Side-chain edits in a nanobody against an Opitutaceae DUF1320 protein

The starting design is a 113-residue nanobody (VHH) modelled against a mostly helical surface of a DUF1320 domain-containing protein from Opitutaceae, whose sequence here may represent a single domain. All structures and binding outcomes below come from computation, not measurement. Residues are numbered sequentially along each chain, without an antibody numbering scheme.

Target: MQWITLTAADLNDYLLAKQMEALRTKALAAGQADPFGPVAVDVVNKVRSYIASNTANRVSATPLAIPPELKIDTCYLIIAPMLGRLGIDLTKDQSEAVARAYSTLIGLRDKKLLVSMPDDPVEPDVQPESAPGFWGSDEKIPL

Starting design: DVQLQASGGGSVQAGGSLRLSCVASQNIFADAYAGWYRQVPGSQRERVALIFLSYPDYAGSVEGRFTISRDNAKNSIYLQMNNLKPEDSAVYYCRAIFARDYWGQGTQVTVSS

Computed backbone of the complex, before any changes:
């Protein structure tokens, strides 16, 4: 499965038009180049760390890529702090969606949820070069 | 279910300091979208400070005077309020969004001239 990289435009599907306008206006007035900036990077890296906490999952070797099935949840986790910074309250529906996004992260952490395998998975920890058959071998690899 | 317990309010003269605490019944603040709001009677509740991951954010009227912080070992967030002004008088509420949208009970802050 090809994992995706979010863009600032991806957030628009989950914002009210007036929220989008306020984000753009404040970004331009404050001289911020991109409202997707450092907050989005840290949210995506947090999502990736939750995925990686279950060794049955793999993260993509592509930086900031996420499984497409987590797009909506990740977008809500990004917009909440961006709107909060501007003093813009989440709608009831947005707050519930943020709460559902956290429930998804808990499911990943608790090893109850699998995501699609990326086309370019980061390899698990590699045994020293002298350990042939490491892949799939028992007893030589503490888990 | 998570419960939030706010404390640390009180009366202080202008220029003074107070520290608010909010304790969660479960360990949520490491990842939660959390912070402090305040409300003066007859007005809408307004954001004071938020913390998400490593990113604090402040209302313009309190920036430079208030500091939000988190102690994950104590399941707590704090609001250090310095150089308090009469216009900071309000009921202060802590909030966290995690699996649900949680609000604490308010704690009264009163700043006299």
């Amino acid at each position: 499965m090809q994992w995706i990289t979010l863009t600032a435009a991806d957030l628009n599907d989950y914002l009210l038009a007036k929220q989008m306008e306020a984000l753009r206006t404040k970004a331009l007035a404050a001289g911020q180049a991109d409202p997707f900036g450092p907050v989005a990077v840290d949210v995506v890296n947090k999502v990736r760390s939750y995925i990686a906490s279950n060794t049955a999952n793999r993260v993509s070797a592509t930086p900031l890529a996420i499984p497409p099935e987590l797009k909506i949840d990740t977008c809500y986790l990004i917009i909440a702090p961006m709107l909060g910074r501007l003093g813009i309250d989440l709608t009831k529906d947005q707050s519930e969606a943020v709460a559902r996004a956290y429930s998804t992260l808990i499911g990943l952490r608790d090893k109850k949820l699998l995501v699609s395998m990326p086309d370019d998975p980061v390899e698990p920890d590699v045994q020293p070069e002298s350990a042939p058959g490491f892949w799939g071998s028992d007893e030589k690899i503490p888990l | 279910d998570v419960q939030l317990q706010a404390s640390g309010g009180g009366s202080v003269q202008a220029g003074g300091s107070l520290r608010l605490s909010c304790v969660a019944s479960q360990n949520i603040f490491a990842d939660a979208y959390a912070g402090w709001y305040r409300q003066v009677p007859g007005s809408q509740r307004e954001r004071v400070a938020l913390i998400f991951l490593s990113y604090p954010d402040y209302a313009g009227s309190v920036e430079g005077r208030f500091t939000i912080s988190r102690d994950n070992a104590k399941n707590s967030i704090y609001l250090q309020m310095n150089n308090l002004k009469p216009e900071d008088s309000a009921v202060y509420y802590c909030r966290a969004i995690f699996a649900r949208d949680y609000w604490g009970q308010g704690t009264q802050v009163t700043v006299s001239s």

In CDR1, binder D31 forms a salt bridge with target K46, hydrogen-bonds to and rests against target Y50, and makes a backbone hydrogen bond to target Y102. Binder Y33 lies on target A80 and P81. In CDR2, binder L50 meets target G84, F52 covers target V43 and P81, and L53 touches target D42. Binder Y55 lies against target V39 and D42, hydrogen-bonding to the latter, while binder D57 leans on target R85 and hydrogen-bonds to its backbone. In CDR3, binder I97 contacts target V98, and binder F98 sits on target Y102 and I106. This design is the first lead, and each variant is made from and compared with the current lead.

(1) The edit F to T at position 98 is predicted to be strongly deleterious. The binder's phenyl ring lies on target Y102 and I106, whereas the threonine variant cannot be placed on the target with confidence. A short, polar side chain probably covers too little of this hydrophobic patch.

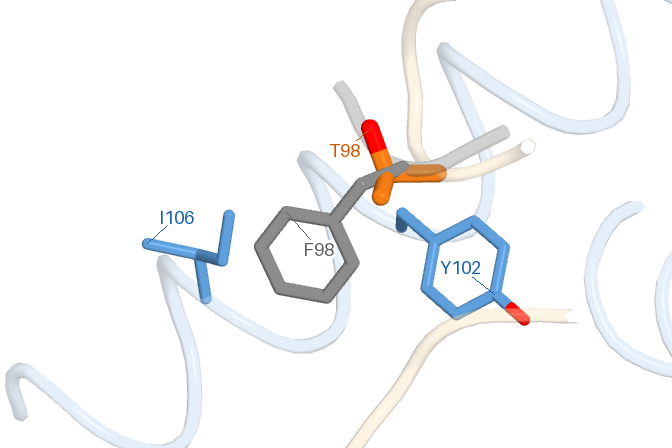
F to T at position 98, overlaid on the earlier design's pose, with the old side chain gray, the new one orange and target Y102 and I106 blue. Each close-up shows one of several predicted models, with close polar atoms joined by dashes; the discussion ignores those that don't recur across predictions.

(2) With F to Q at position 98, the variant comes out far behind in the prediction and has no reliable pose. Glutamine reaches farther than threonine, but its polar amide seems a poor substitute for a ring against target Y102 and I106.

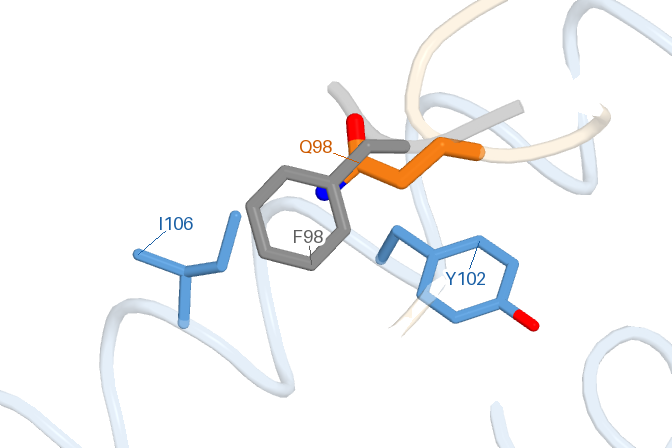
F to Q at position 98, beside target Y102 and I106.

(3) A variant combining A to V at position 32, Y to K at 55 and D to Y at 57 is inferior by the score. Binder V32 turns a glancing contact with target Y102 into a firmer one. K55 forms a salt bridge with target D42 but gives up the tyrosine's packing and hydrogen bond. Y57 lies on target P81 and R85 without the former backbone hydrogen bond. Elsewhere, binder R47 gains target G84, binder L53 gains target K46, and binder Y33 loses target P81. The losses may outweigh the gains, but no single edit can be blamed.

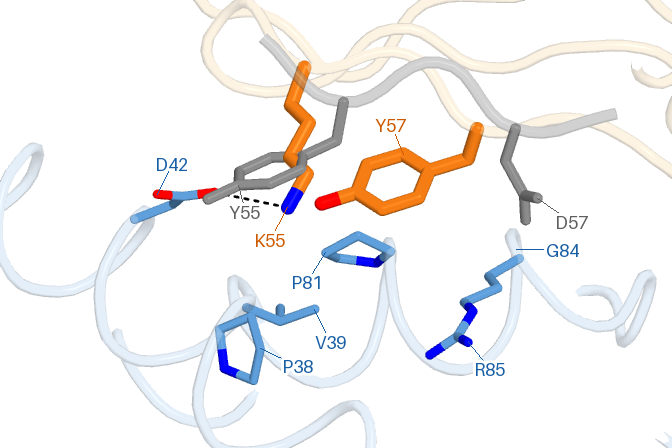
Y to K at position 55 and D to Y at 57, near target V39, D42, P81 and R85.

(4) Changing R to Q at position 100 is predicted to be neutral. Both side chains only graze target A99, so the charge here appears to matter little. Binder Y33 also slips off target P81, with no evident cost. The lead keeps R100.

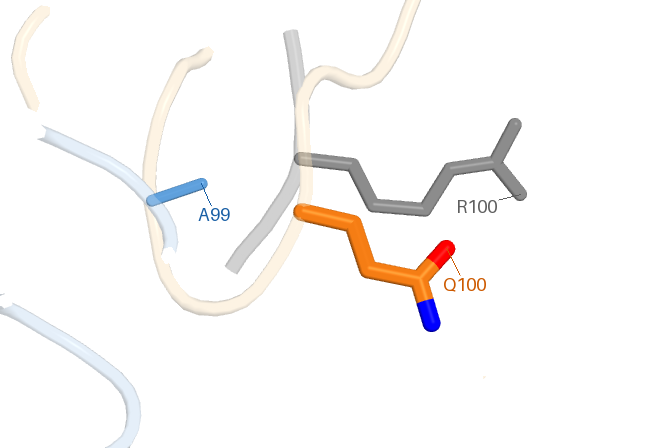
R to Q at position 100, next to target A99.

(5) Together, Y to F at position 55, D to S at 57 and R to L at 95 come out far behind in the prediction. No dependable pose is found. The edits remove the hydroxyl available to target D42, shorten the side chain bonded to the backbone of target R85, and replace an arginine that only brushes target S95. Lost hydrogen bonding is a plausible but untested cause.

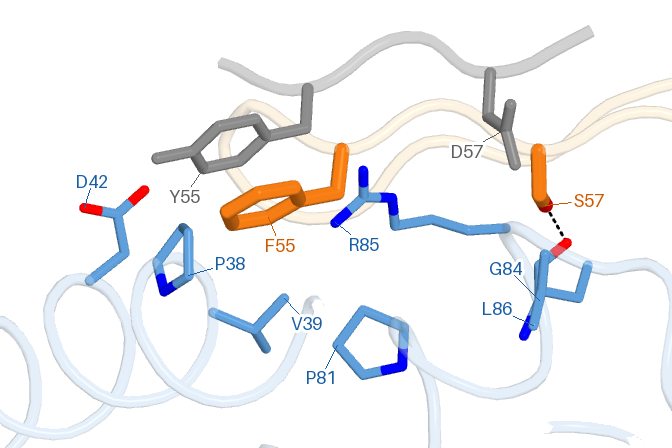
Y to F at position 55 and D to S at 57, near target V39, D42 and R85.

(6) The edits D to N at position 31, L to W at 53 and Y to L at 55 give a variant that is far inferior by the score, with an uncertain placement. Asparagine lacks the charge that pairs with target K46, leucine cannot hydrogen-bond to target D42 as the tyrosine does, and tryptophan adds bulk nearby. Any of these could be responsible.

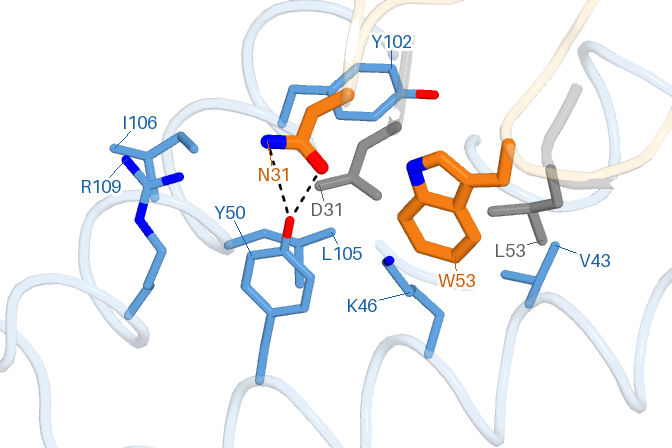
D to N at position 31 and L to W at 53, near target V43, K46, Y50 and Y102.

(7) Combining L to V at position 50, F to L at 52 and R to S at 95 is predicted to be highly deleterious. The model no longer settles on a pose. All three side chains shrink, which may leave gaps where binder L50 meets target G84 and binder F52 covers target V43 and P81.

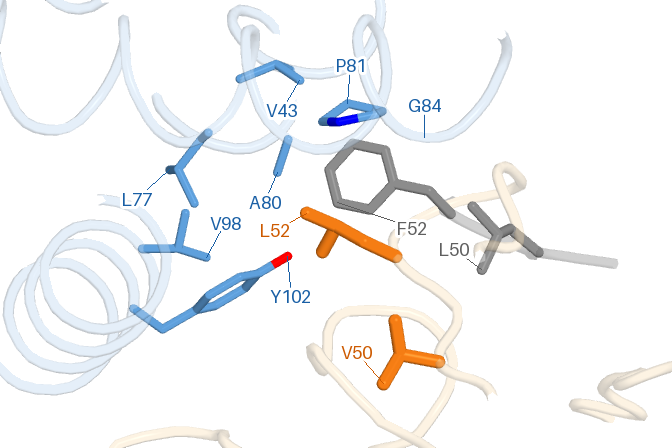
F to L at position 52 and L to V at 50, near target V43, P81 and G84.

(8) The variant with Y to K at position 33, F to T at 52 and D to Y at 101 falls far behind in the prediction and cannot be positioned reliably. Binder D101 makes only marginal contact with target S95, whereas the binder's two lost rings cover target V43, A80 and P81. Putting charged or polar groups on that nonpolar surface is the likelier problem.

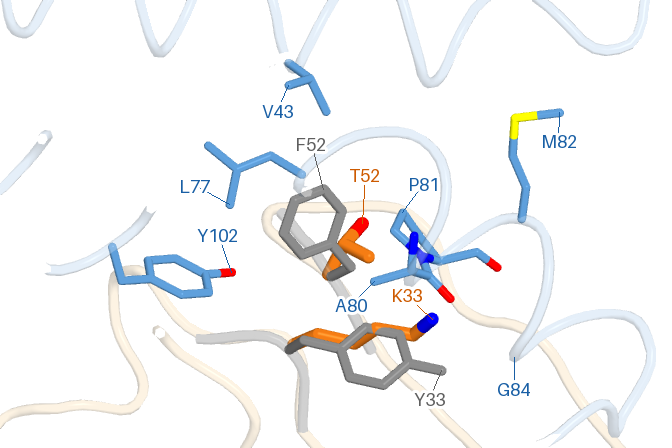
Y to K at position 33 and F to T at 52, overlaid on the earlier design's pose near target V43, A80 and P81.

(9) F to M at position 98 is much inferior by the score, again without a trustworthy pose. Methionine is hydrophobic and of similar size, so the result suggests that target Y102 and I106 favor a flat, rigid ring over a flexible chain.

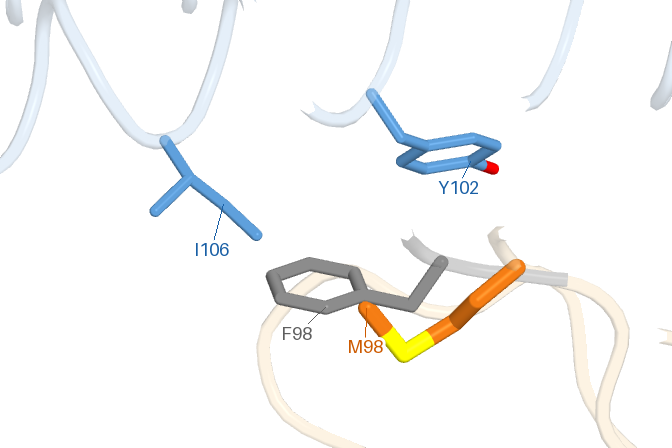
F to M at position 98, beside target Y102 and I106.

(10) With F to H at position 52, S to R at 54 and F to W at 98, the variant comes out far ahead in the prediction. Binder H52 keeps a ring on target P81, trades target V43 for A80 and adds a hydrogen bond to target Y102. R54 forms a salt bridge with target D42, where serine has no steady contact. W98 presents a broader ring to target Y102 and I106. Binder Y55 gains packing on target R85, while binder D31, Y33 and L53 lose packing on target Y50, P81 and D42, respectively. Adding polar bonds while keeping the rings may explain the gain, though the credit cannot be divided. All three edits pass into the new lead.

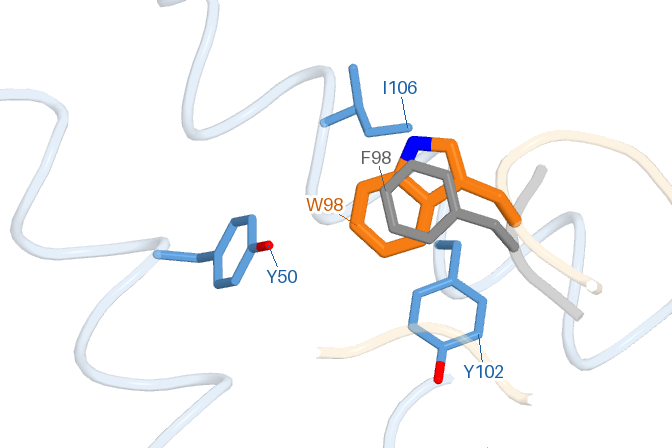
F to W at position 98, with target Y50, Y102 and I106.

(11) W to I at position 98 is predicted to be severely deleterious. The contact with target Y102 and I106 gives way to an unresolved pose. As with methionine, hydrophobicity alone seems insufficient to replace an aromatic face.

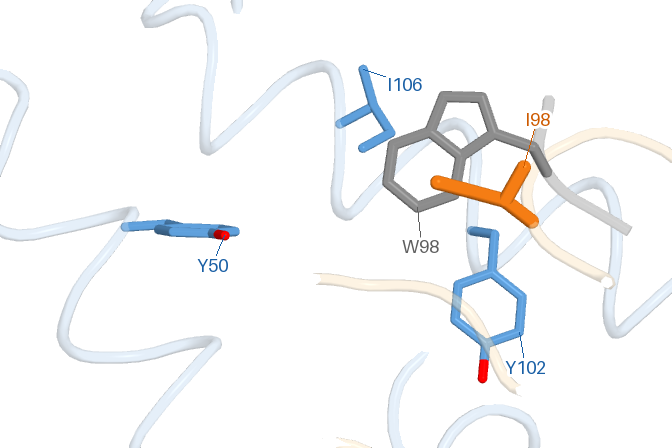
W to I at position 98, with target Y50, Y102 and I106.

(12) The combination of R to E at position 95, I to P at 97 and R to I at 100 is far inferior by the score and yields no convincing pose. Both arginines are peripheral, but binder I97 now lies against target S95, V98 and A99. Proline may reduce that packing and distort CDR3, although the charge changes could also contribute.

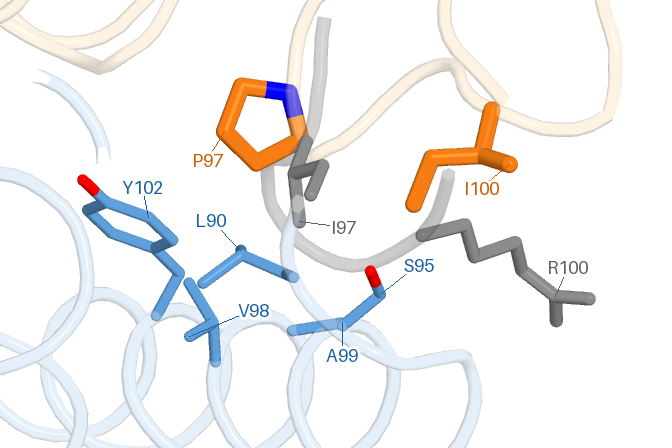
I to P at position 97 and R to I at 100, overlaid on the earlier design's pose near target S95, V98 and A99.

(13) The single edit D to F at position 57 is predicted to be beneficial. In the current lead, the aspartate rests only on target G84. Phenylalanine extends across target R85, L86 and G87, where a helix runs into a loop. A longer, uncharged side chain probably covers this surface better, and F57 is carried forward.

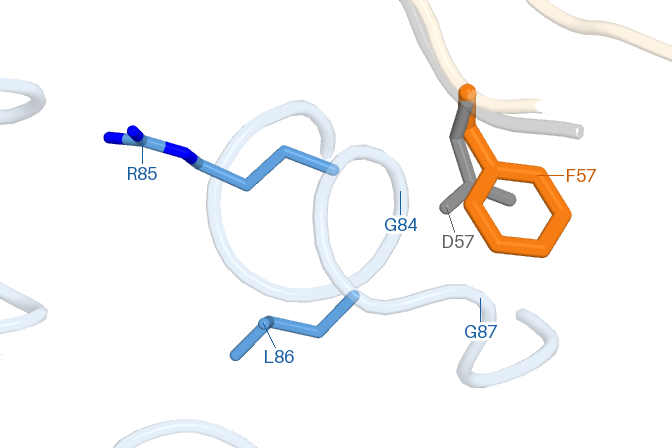
D to F at position 57, against target G84, R85, L86 and G87.

(14) Editing A to Y at position 32, Y to I at 33 and L to Y at 53 puts the variant far behind in the prediction, with no secure placement. Binder Y33, which by now lies on target A80 and L90, loses its ring. Large rings also replace an alanine close to target Y102 and a leucine on target P81. Either lost packing or crowding could account for the result.

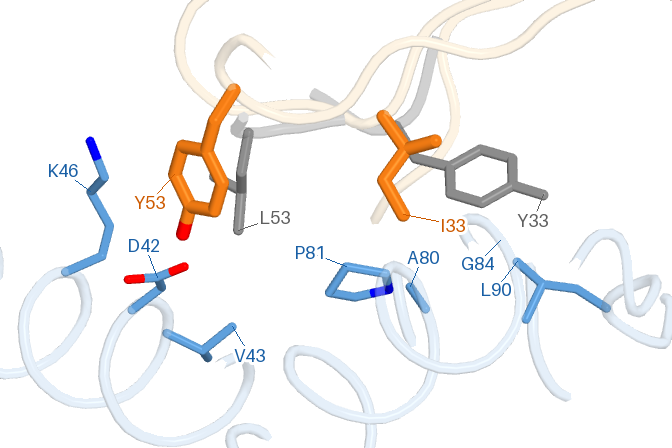
L to Y at position 53 and Y to I at 33, overlaid on the earlier design's pose near target A80, P81 and L90.

(15) The variant with A to F at position 99 is inferior by the score. The binder's alanine lightly touches target A99, Y102, S103 and I106, while the phenylalanine sits firmly on target S103 and I106. These contacts do not explain the decline, and the lead keeps alanine.

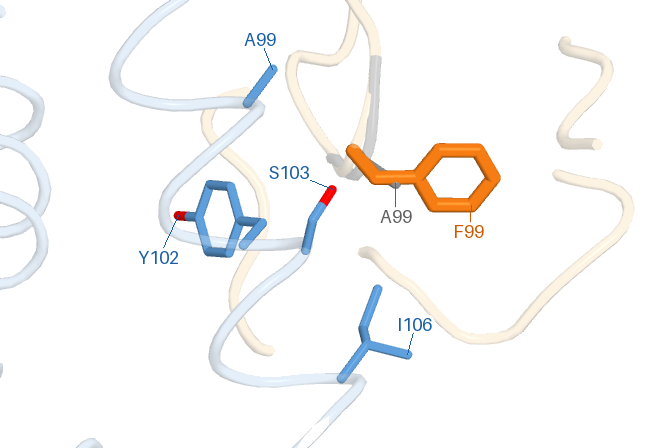
A to F at position 99, facing target A99, Y102, S103 and I106.

(16) F to Q at position 57 draws about level in the prediction. Glutamine keeps contact with target R85 and G87 and exchanges target L86 for G84. A ring therefore appears unnecessary here, provided an uncharged side chain spans the same stretch. The lead retains F57.

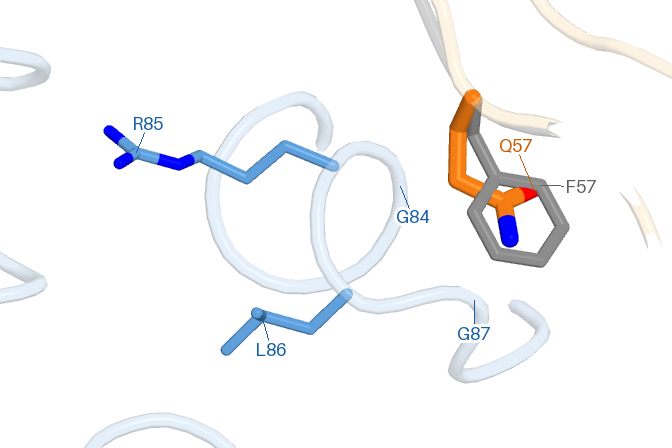
F to Q at position 57, against target G84, R85, L86 and G87.

(17) Jointly, Y to T at position 55, F to E at 57 and W to F at 98 are predicted to be strongly deleterious. Binder T55 makes no lasting contact, giving up the packing on target V39 and R85 and the hydrogen bond to target D42. E57 touches target G84 and R85 but falls short of L86 and G87. F98 still lies on target Y102 and I106. Binder L50 leaves target G84, and binder A99 gains a backbone hydrogen bond to target S103. The missing tyrosine is the most visible loss, though its effect is not isolated.

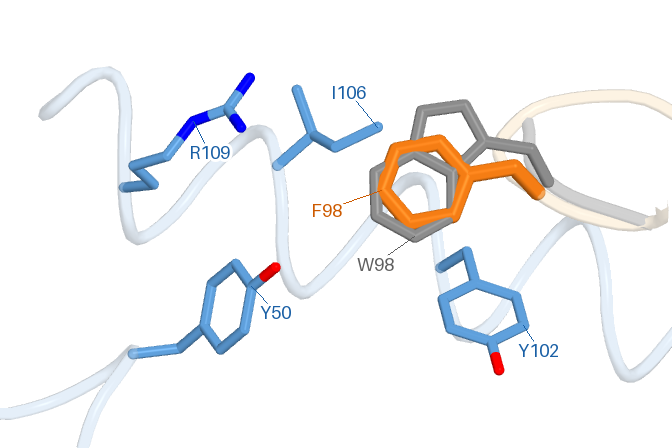
W to F at position 98, with target Y50, Y102, I106 and R109.

(18) A variant carrying Y to N at position 33, L to Y at 50 and R to D at 54 is far inferior by the score and lacks a credible pose. It removes the ring on target A80 and L90, adds bulk against target G84, and turns the salt-bridge partner of target D42 into a like charge. Each change could plausibly disturb the interface.

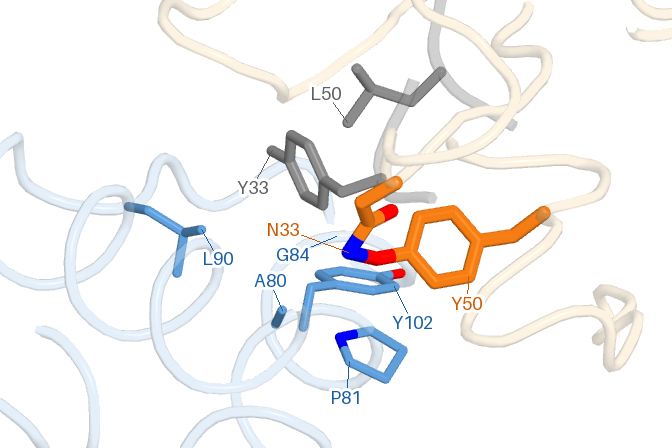
Y to N at position 33 and L to Y at 50, near target A80, P81, G84 and L90.

The best design overall is variant 13, which carries F to H at position 52, S to R at 54, D to F at 57 and F to W at 98. It comes out far ahead of the starting design in the prediction, and its interface is modelled with confidence. Among its unedited residues, framework R47 forms a salt bridge with target D89 and a hydrogen bond to the backbone of target G87, and binder R95 hydrogen-bonds to target S95.

Final design: DVQLQASGGGSVQAGGSLRLSCVASQNIFADAYAGWYRQVPGSQRERVALIHLRYPFYAGSVEGRFTISRDNAKNSIYLQMNNLKPEDSAVYYCRAIWARDYWGQGTQVTVSS

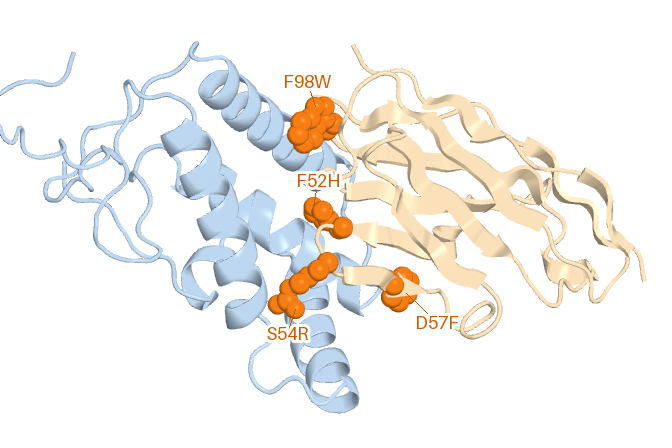
The whole final complex, with the target pale blue, the binder pale orange and the side chains that differ from the start as orange spheres.

For this target, the predictions most clearly favor an aromatic residue, W or F, at binder position 98 against target Y102 and I106. They also favor a long, uncharged side chain at 57, F or Q, reaching from target R85 to G87. Evidence from combined edits is less direct, but it supports H52 on target A80 and P81 with its hydrogen bond to target Y102, and R54 and Y55 as partners for target D42. It also supports keeping acidic D31 opposite target K46, aromatic Y33 on target A80 and L90, and aliphatic L50 and I97 against target G84 and V98, respectively. Binder position 100 tolerates either R or Q. The predictions argue against non-aromatic residues at binder position 98, phenylalanine in place of the small alanine at 99 and, more tentatively, removing the rings at 33, 52 and 55 or placing an acid opposite target D42.